# Nanobody design against a Clostridium helix-turn-helix transcriptional regulator

The target, a helix-turn-helix transcriptional regulator from Clostridium: MKERVNLADNLRMYRAKNRLSQRELASISGISHRTIVDAEKSIKHRLSFERVLKLAEALDITLETLIVEKF

The starting nanobody, numbered sequentially along its chain: QVQLVESGGGLVQAGGSLRLSCAASGRTSSVRSYGWFRQAQGKEREFVATIFLLSGGTYYTNSVKGRFTISRDDATNTVYLQMNSLKPEDTAIYYCAAKVSSTGGTNLGPEGYDYWGQGTQVTVSS

This is the structural model for those sequences.
């Protein structure tokens, strides 16, 4: 059984790889700090397509890399 | 292929200001972000600032926050670095750089940038 990697997991992993705080990611992406905190906790992970694109840009990854769930 | 040409460097007194320009030409539609880096004599090239083209977001190294502002004029494909309250420690060659490829989540270091200008000297006298 393979563990599932979701958007919240990818967001945390790639933010750490870029050595960015949640507040720094907020500044780069133009997305509120609270929204990023909630997305990483999966509390409010219904991000608009535009927001996901901005996060992928800020994390220096493709959209596909950020949103693809992997086992 | 992206070409980058920096200008606006020079000699300035501490506390003064300079605005650097980076004219981008070529296949600029593929650029994801522009950055400024600097290299002081005897030191490694270090990150200064970046601007992300989709979000318009900016990011700065800690030592320049509040003093430097990166911006871009979309009409002319020119990237600026407004440098205020300059200090002798800001003395360096300043390089403009462009990122066109995602690097799989590498940091904002120079390895993540695909195209570079030749640099412009900034010298801040005490």
């Amino acid at each position: 059984m393979k563990e599932r990697v979701n958007l919240a997991d990818n967001l945390r992993m790639y933010r750490a790889k870029n050595r960015l705080s949640q507040r720094e990611l907020a500044s780069i992406s133009g997305i509120s700090h609270r929204t990023i905190v909630d997305a990483e906790k999966s509390i409010k992970h219904r991000l608009s397509f535009e927001r996901v694109l901005k996060l992928a840009e800020a994390l220096d990854i493709t959209l596909e890399t950020l949103i693809v769930e992997k086992f | 292929q992206v070409q980058l040409v920096e200008s606006g460097g020079g000699l300035v007194q501490a506390g003064g200001s300079l605005r650097l320009s980076c004219a981008a030409s070529g296949r600029t539609s593929s650029v994801r972000s522009y950055g400024w880096f600097r290299q002081a004599q005897g030191k490694e090239r270090e990150f200064v600032a970046t601007i992300f083209l989709l979000s318009g977001g900016t990011y700065y190294t800690n030592s320049v926050k509040g003093r430097f502002t990166i911006s871009r004029d979309d009409a002319t494909n020119t990237v600026y670095l407004q440098m205020n309250s300059l200090k002798p420690e800001d003395t360096a060659i300043y390089y403009c750089a462009a990122k066109v490829s995602s690097t799989g989540g590498t940091n904002l270091g120079p390895e993540g940038y695909d195209y570079w200008g030749q640099g412009t000297q900034v010298t801040v006298s005490s």

Every structure here is computed, and every statement about binding comes from a prediction of the interface, not a measurement.

## Hydrogen bonds from CDR2 and CDR3

What does Ser55Lys + Thr58Val do in CDR2? The binder's Ser55 hydrogen-bonds to target Glu57 and the Ile28 backbone and rests against Ser29 and Lys54. Its Thr58 only grazes target Ser27 and Ile28.

Prediction: The modelled interaction gets weaker, and no reliable pose emerges. Lysine may be too long for serine's niche and repelled by target Lys54, though the valine could also contribute. The start remains the working design.

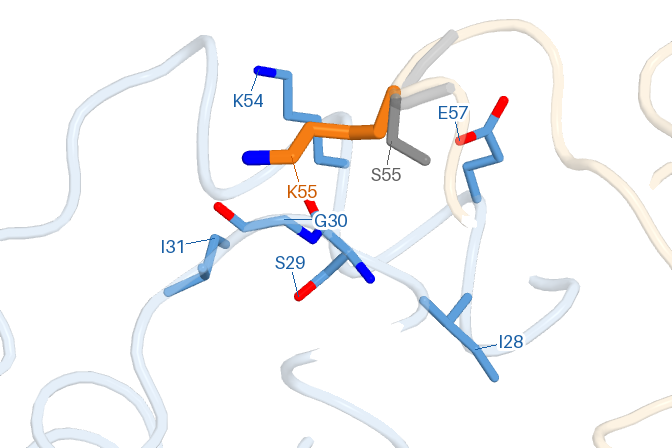
Ser55Lys laid onto the earlier pose near target Ile28, Lys54 and Glu57, with the old side chain gray, the new one orange and target residues blue. In every panel, a dashed line is a polar contact in that particular model; a bond that most other predictions lack is treated as absent in the text.

How does Ser101Arg + Gly105Ser fare in CDR3? The binder's Ser101 brushes target Asp60, while the backbone of its Gly105 hydrogen-bonds to target Asn18 and Asp60.

Prediction: This variant is predicted to bind more weakly and is dropped. Without a dependable pose, contacts cannot show which swap is responsible.

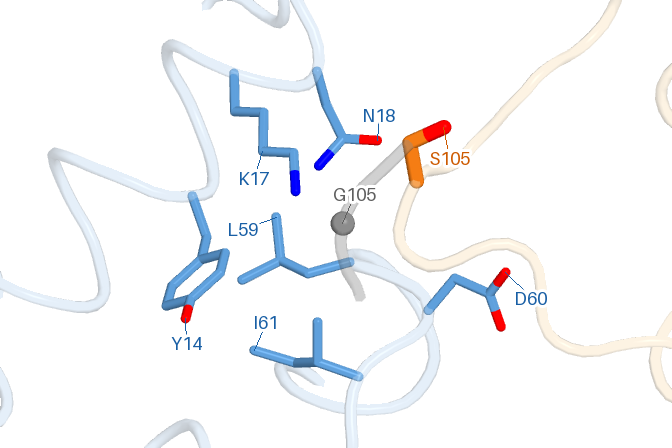
Gly105Ser near target Lys17, Asn18 and Asp60.

What about Gly104Tyr alone? The binder's Gly104, in CDR3, forms a backbone-to-backbone hydrogen bond with Asp60 in a target loop.

Prediction: Predicted affinity falls, so glycine stays. The model cannot place the variant with confidence. Such a close approach of two backbones probably leaves little room for a ring, or needs glycine's flexibility.

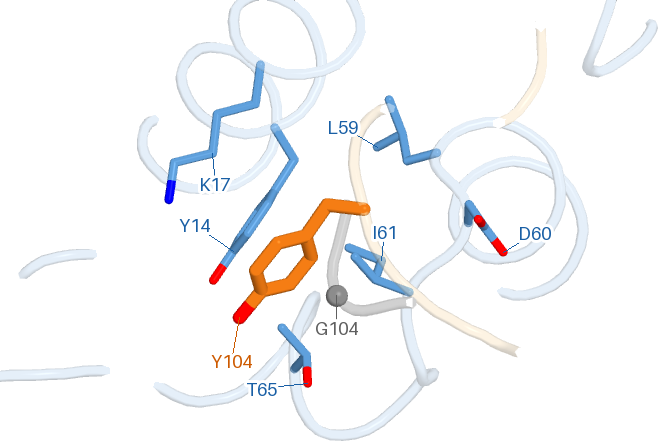
Gly104Tyr near target Lys17, Asp60 and Ile61.

## Side chains around target Ile28 and Ile61

What happens with Tyr59Ala + Ser102Leu? The binder's Tyr59, in CDR2, lies against target Leu20, Glu24 and Ile28. Its Ser102, in CDR3, touches target Ile61.

Prediction: The pair is predicted to strengthen binding and becomes the working design. Ala59 reaches only target Ile28, while Leu102 covers target Asp60 and Ile61. The binder's Arg32 loses its hydrogen bond to the target's Ile61 backbone. Leucine's larger nonpolar surface may outweigh the losses, but neither swap is tested alone.

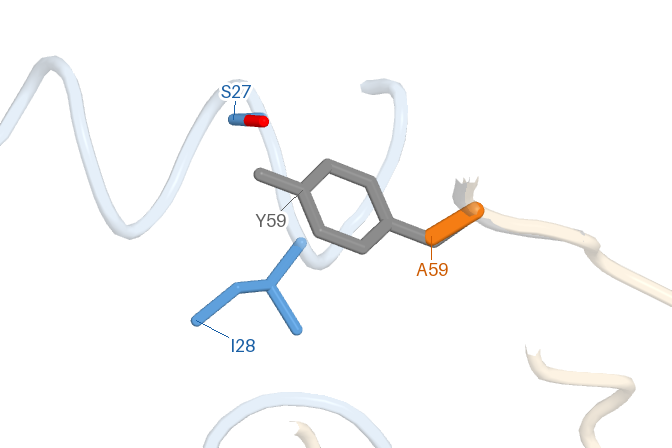
Tyr59Ala beside target Ser27 and Ile28, with the old binder laid onto the new pose.

What is the effect of Phe52Tyr + Asn107Tyr? The binder's Phe52, in CDR2, sits against target Ile28 and Glu57. Its Asn107, in CDR3, has no lasting target contact.

Prediction: Together they are predicted to be harmful, and neither is kept. Tyr52 retains the same partners, and Tyr107 gains target Asn18 and Arg19. The binder's Ser55 leaves target Leu53 for Ile28 and Ser29, suggesting that CDR2 shifts, but the contacts do not explain the decline.

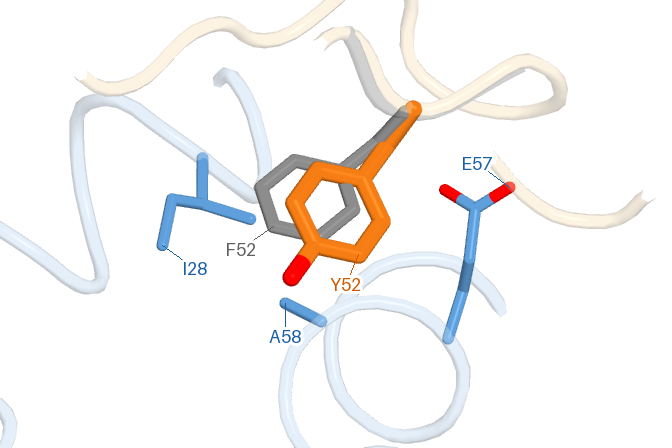
Phe52Tyr near target Ile28, Glu57 and Ala58, with the old binder laid onto the new pose.

How does Gly57Thr play out? The binder's Gly57, in CDR2, makes no consistent contact with the target.

Prediction: The modelled interaction gets stronger, and Thr57 joins the working design. It settles against Ser29 on a target helix. A small side chain probably fills unused space here, and may also steady the loop.

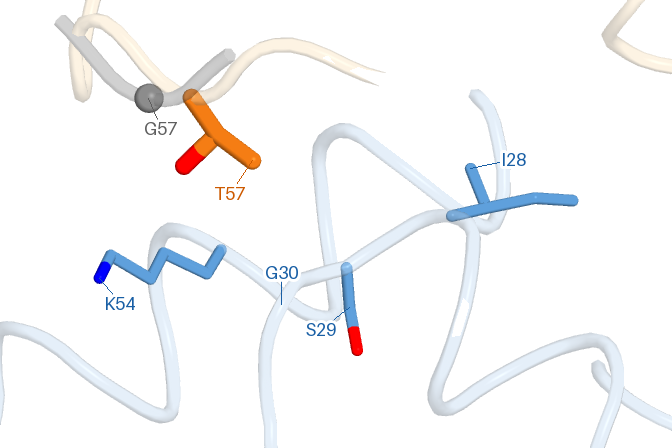
Gly57Thr near target Ile28, Ser29 and Gly30.

What follows from Thr57Val + Leu102Ser? The binder's Thr57 touches target Ser29, and its Leu102 covers target Asp60 and Ile61.

Prediction: Predicted affinity falls sharply, no trustworthy pose is found, and the variant is discarded. Valine keeps threonine's shape without its hydroxyl, while serine gives up leucine's nonpolar bulk. Either loss could matter.

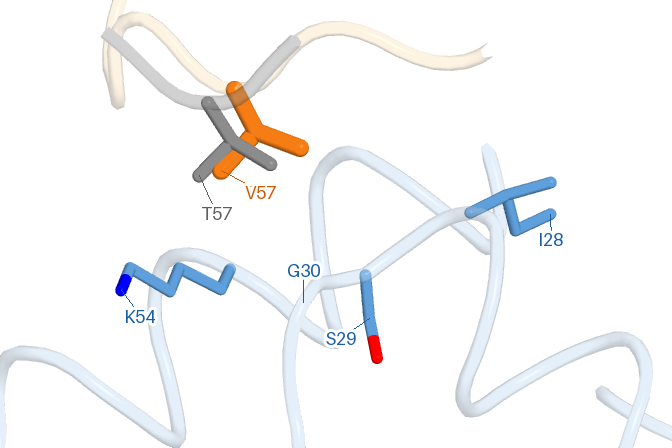
Thr57Val near target Ile28, Ser29 and Gly30.

## Binder position 59 and the CDR3 loop

What does Ala59Tyr + Gly105Arg bring? The binder's Ala59 contacts target Ile28, and its Gly105 now only skims target Asn18.

Prediction: This variant is predicted to bind more tightly and takes over as the working design. Tyr59 spans target Ser27 and Ile28. Arg105 lies near target Arg19, a like-charge pairing that would normally be unfavorable. However, binder Leu53, Gly104 and Thr106 gain hydrogen bonds to target Glu57, Asp60 and Asn18, respectively. Broader packing and better-seated loops may explain the gain, which cannot be assigned to either swap.

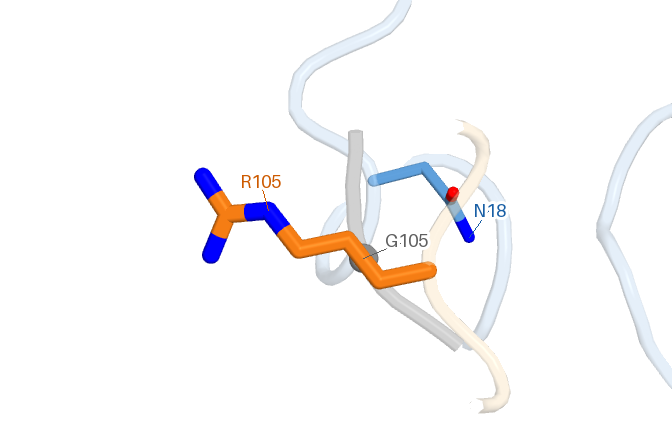
Gly105Arg beside target Asn18.

How does the interface respond to Tyr59Arg + Leu102Trp? The binder's Tyr59 rests on target Ser27 and Ile28, and its Leu102 on target Asp60 and Ile61.

Prediction: The modelled interaction gets much weaker, so both swaps are left behind. Arg59 adds a hydrogen bond to the target's Ser27 backbone, and Trp102 extends to target Thr62. Yet binder Phe52 loses target Ile28, binder Thr57 loses target Ser29, and binder Leu53 loses its bond to target Glu57. The larger residues may pry CDR2 out of place.

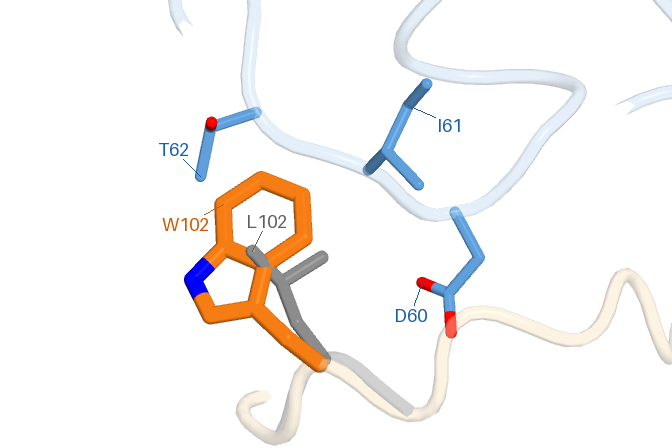
Leu102Trp beside target Asp60, Ile61 and Thr62.

What about Tyr59Gln + Leu108Asp? Tyr59 and CDR3's Leu108 in the binder both lean on target Ile28, and Tyr59 also meets target Ser27.

Prediction: The swaps are predicted to weaken binding greatly and are not adopted. Gln59 hydrogen-bonds to the target backbone at Ser27 and Ile28, but Asp108 holds no steady contact, and binder Thr57 slips off target Ser29. Polar groups are probably a poor replacement for nonpolar cover over the isoleucine.

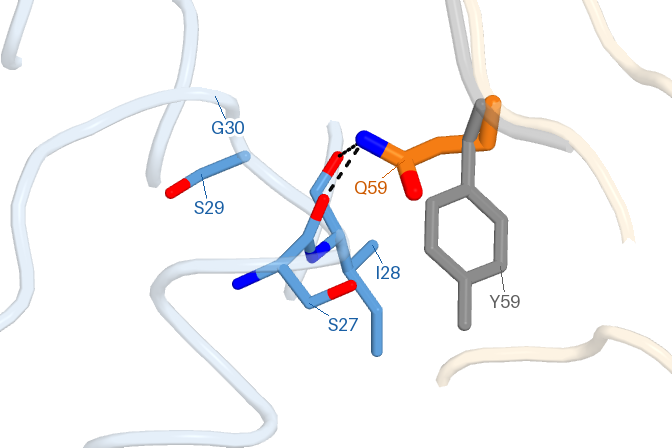
Tyr59Gln near target Ser27, Ile28 and Ser29.

Where does Leu54Val + Leu102Phe lead? The binder's Leu54, in CDR2, touches target Leu53 and Glu57 and bonds to the latter through its backbone. Its Leu102 lies over target Asp60 and Ile61.

Prediction: Predicted affinity falls, leaving the working design unchanged. Val54 keeps the backbone bond and the contact with target Leu53. Phe102 meets target Ile61 and Thr62 but leaves Asp60, whose salt bridge passes from binder Lys99 to binder Arg32. The ring may disturb CDR3's fit, although valine's share is unknown.

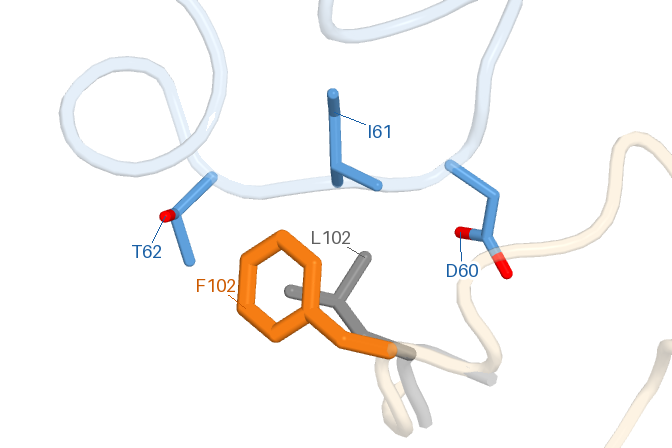
Leu102Phe beside target Asp60, Ile61 and Thr62.

What comes of Gly104Tyr + Thr106Trp? The binder's Gly104 makes backbone hydrogen bonds to target Asn18 and Asp60. Its Thr106 bonds to target Asn18 and the Ala58 backbone.

Prediction: The variant is predicted to bind far more weakly and is set aside with no credible pose. Two large rings probably crowd this closely bonded stretch, consistent with the earlier result for Gly104Tyr alone.

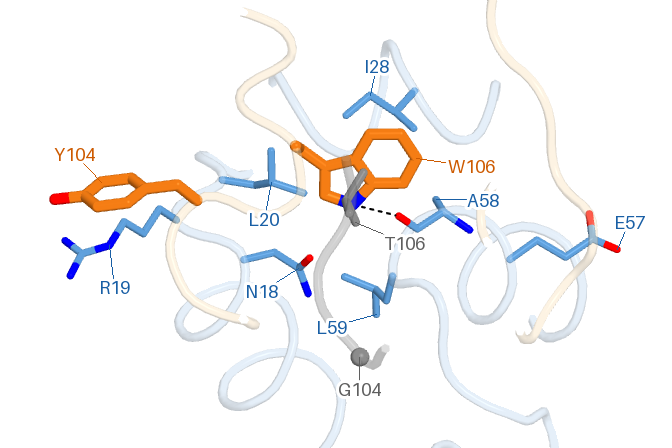
Gly104Tyr + Thr106Trp near target Asn18, Arg19, Ile28 and Ala58.

## Contacts around target Leu53, Ile28 and Asp60

What does Leu54Gly + Leu108Phe change? The binder's Leu54 lies against target Leu53 and Glu57, and its Leu108 against target Ile28.

Prediction: The combination is predicted to be helpful and is carried forward. Gly54 gives up side-chain packing but keeps its backbone bond to target Glu57, while binder Leu53 loses its own. Phe108 stays on target Ile28. The ring may cover it better, or glycine may relax CDR2, but the contacts do not decide between these.

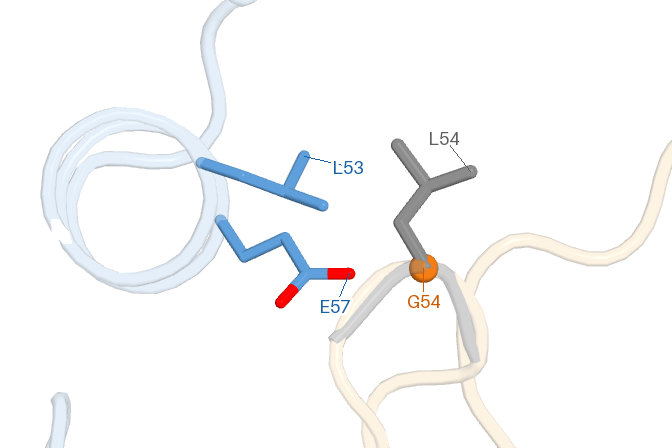
Leu54Gly beside target Leu53 and Glu57.

How does Tyr59Asp + Arg105Gly fare? The binder's Tyr59 covers target Ser27 and Ile28, and its Arg105 sits near target Arg19.

Prediction: Predicted affinity drops steeply, and the working design stands. The pose shifts, Asp59 and Gly105 make only glancing contacts, and binder Gly104 and Thr106 lose their hydrogen bonds to target Asn18. Aspartate probably suits the nonpolar patch poorly, and arginine may have helped shape CDR3 despite its charge.

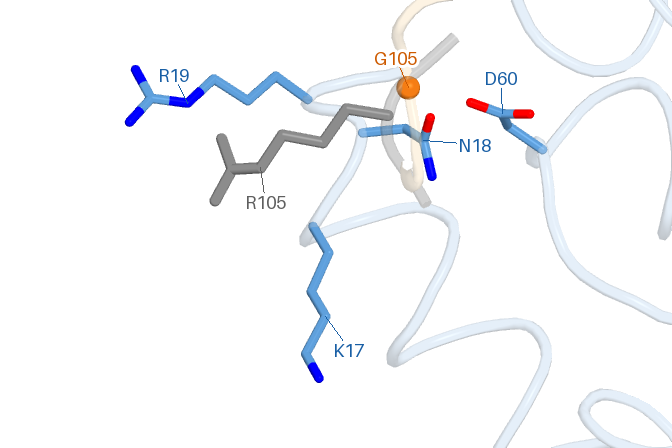
Arg105Gly near target Asn18, Arg19 and Asp60.

What does Gly54His do alone? The binder's Gly54 contacts target Glu57 through a backbone hydrogen bond.

Prediction: The swap is predicted to weaken binding, so glycine remains. His54 keeps that bond and adds contact with target Leu53, so no lost contact accounts for the result. The turn may simply prefer glycine's flexibility.

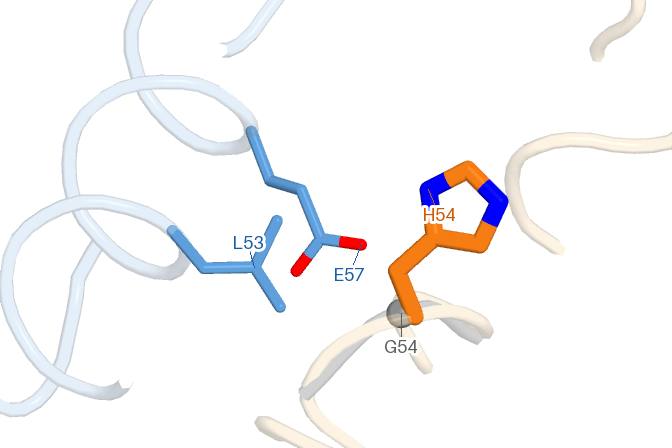
Gly54His beside target Leu53 and Glu57.

What happens with Tyr59Val + Leu102Asn? The binder's Tyr59 meets target Ser27 and Ile28, and its Leu102 meets target Asp60 and Ile61.

Prediction: The modelled interaction gets weaker, and the variant is not retained. Val59 reaches only target Ile28, while Asn102 just brushes target Asp60, Ile61 and Thr62. Thinner packing at either site could be the cause.

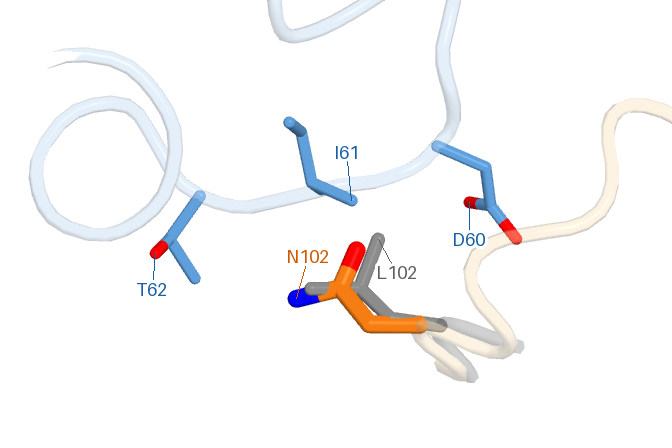
Leu102Asn beside target Asp60, Ile61 and Thr62.

## What the target wants from a binder

The best design overall carries Leu54Gly + Gly57Thr + Ser102Leu + Gly105Arg + Leu108Phe, with Tyr59 restored. It is predicted to bind far more tightly than the start, with a confidently modelled interface.

Its sequence: QVQLVESGGGLVQAGGSLRLSCAASGRTSSVRSYGWFRQAQGKEREFVATIFLGSGTTYYTNSVKGRFTISRDDATNTVYLQMNSLKPEDTAIYYCAAKVSLTGRTNFGPEGYDYWGQGTQVTVSS

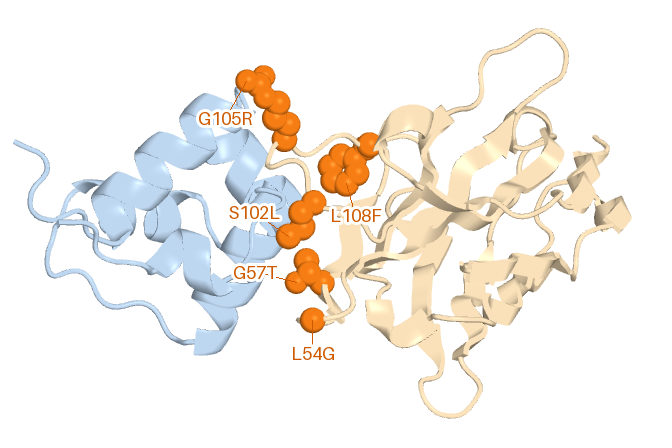
The whole final complex, with the target pale blue, the binder pale orange and side chains that differ from the start as orange spheres.

On the target's helices, the predictions favor nonpolar cover over Ile28, supplied by binder Phe52, Tyr59 and Phe108. They favor small CDR2 residues nearby: binder Gly54 and Ser55 hydrogen-bonding to target Glu57, and binder Thr57 against target Ser29.

At the target's Asp60 loop, they favor a salt bridge from binder Lys99, a medium-sized nonpolar Leu102 that also covers target Ile61, and hydrogen bonds from binder Thr103 and Gly104. Binder Thr106 ties this stretch to target Asn18 and Ala58. Binder Arg105 is accepted near target Arg19, though its own benefit is unproven.

The predictions argue against tyrosine at binder position 104 and histidine at 54, each tested alone. Less certainly, because the swaps came in pairs, they disfavor lysine at 55, charged or amide side chains at 59, aspartate at 108, tryptophan at 106, and aromatic or small polar residues at 102. Added contacts do not ensure tighter predicted binding, especially when existing ones are displaced.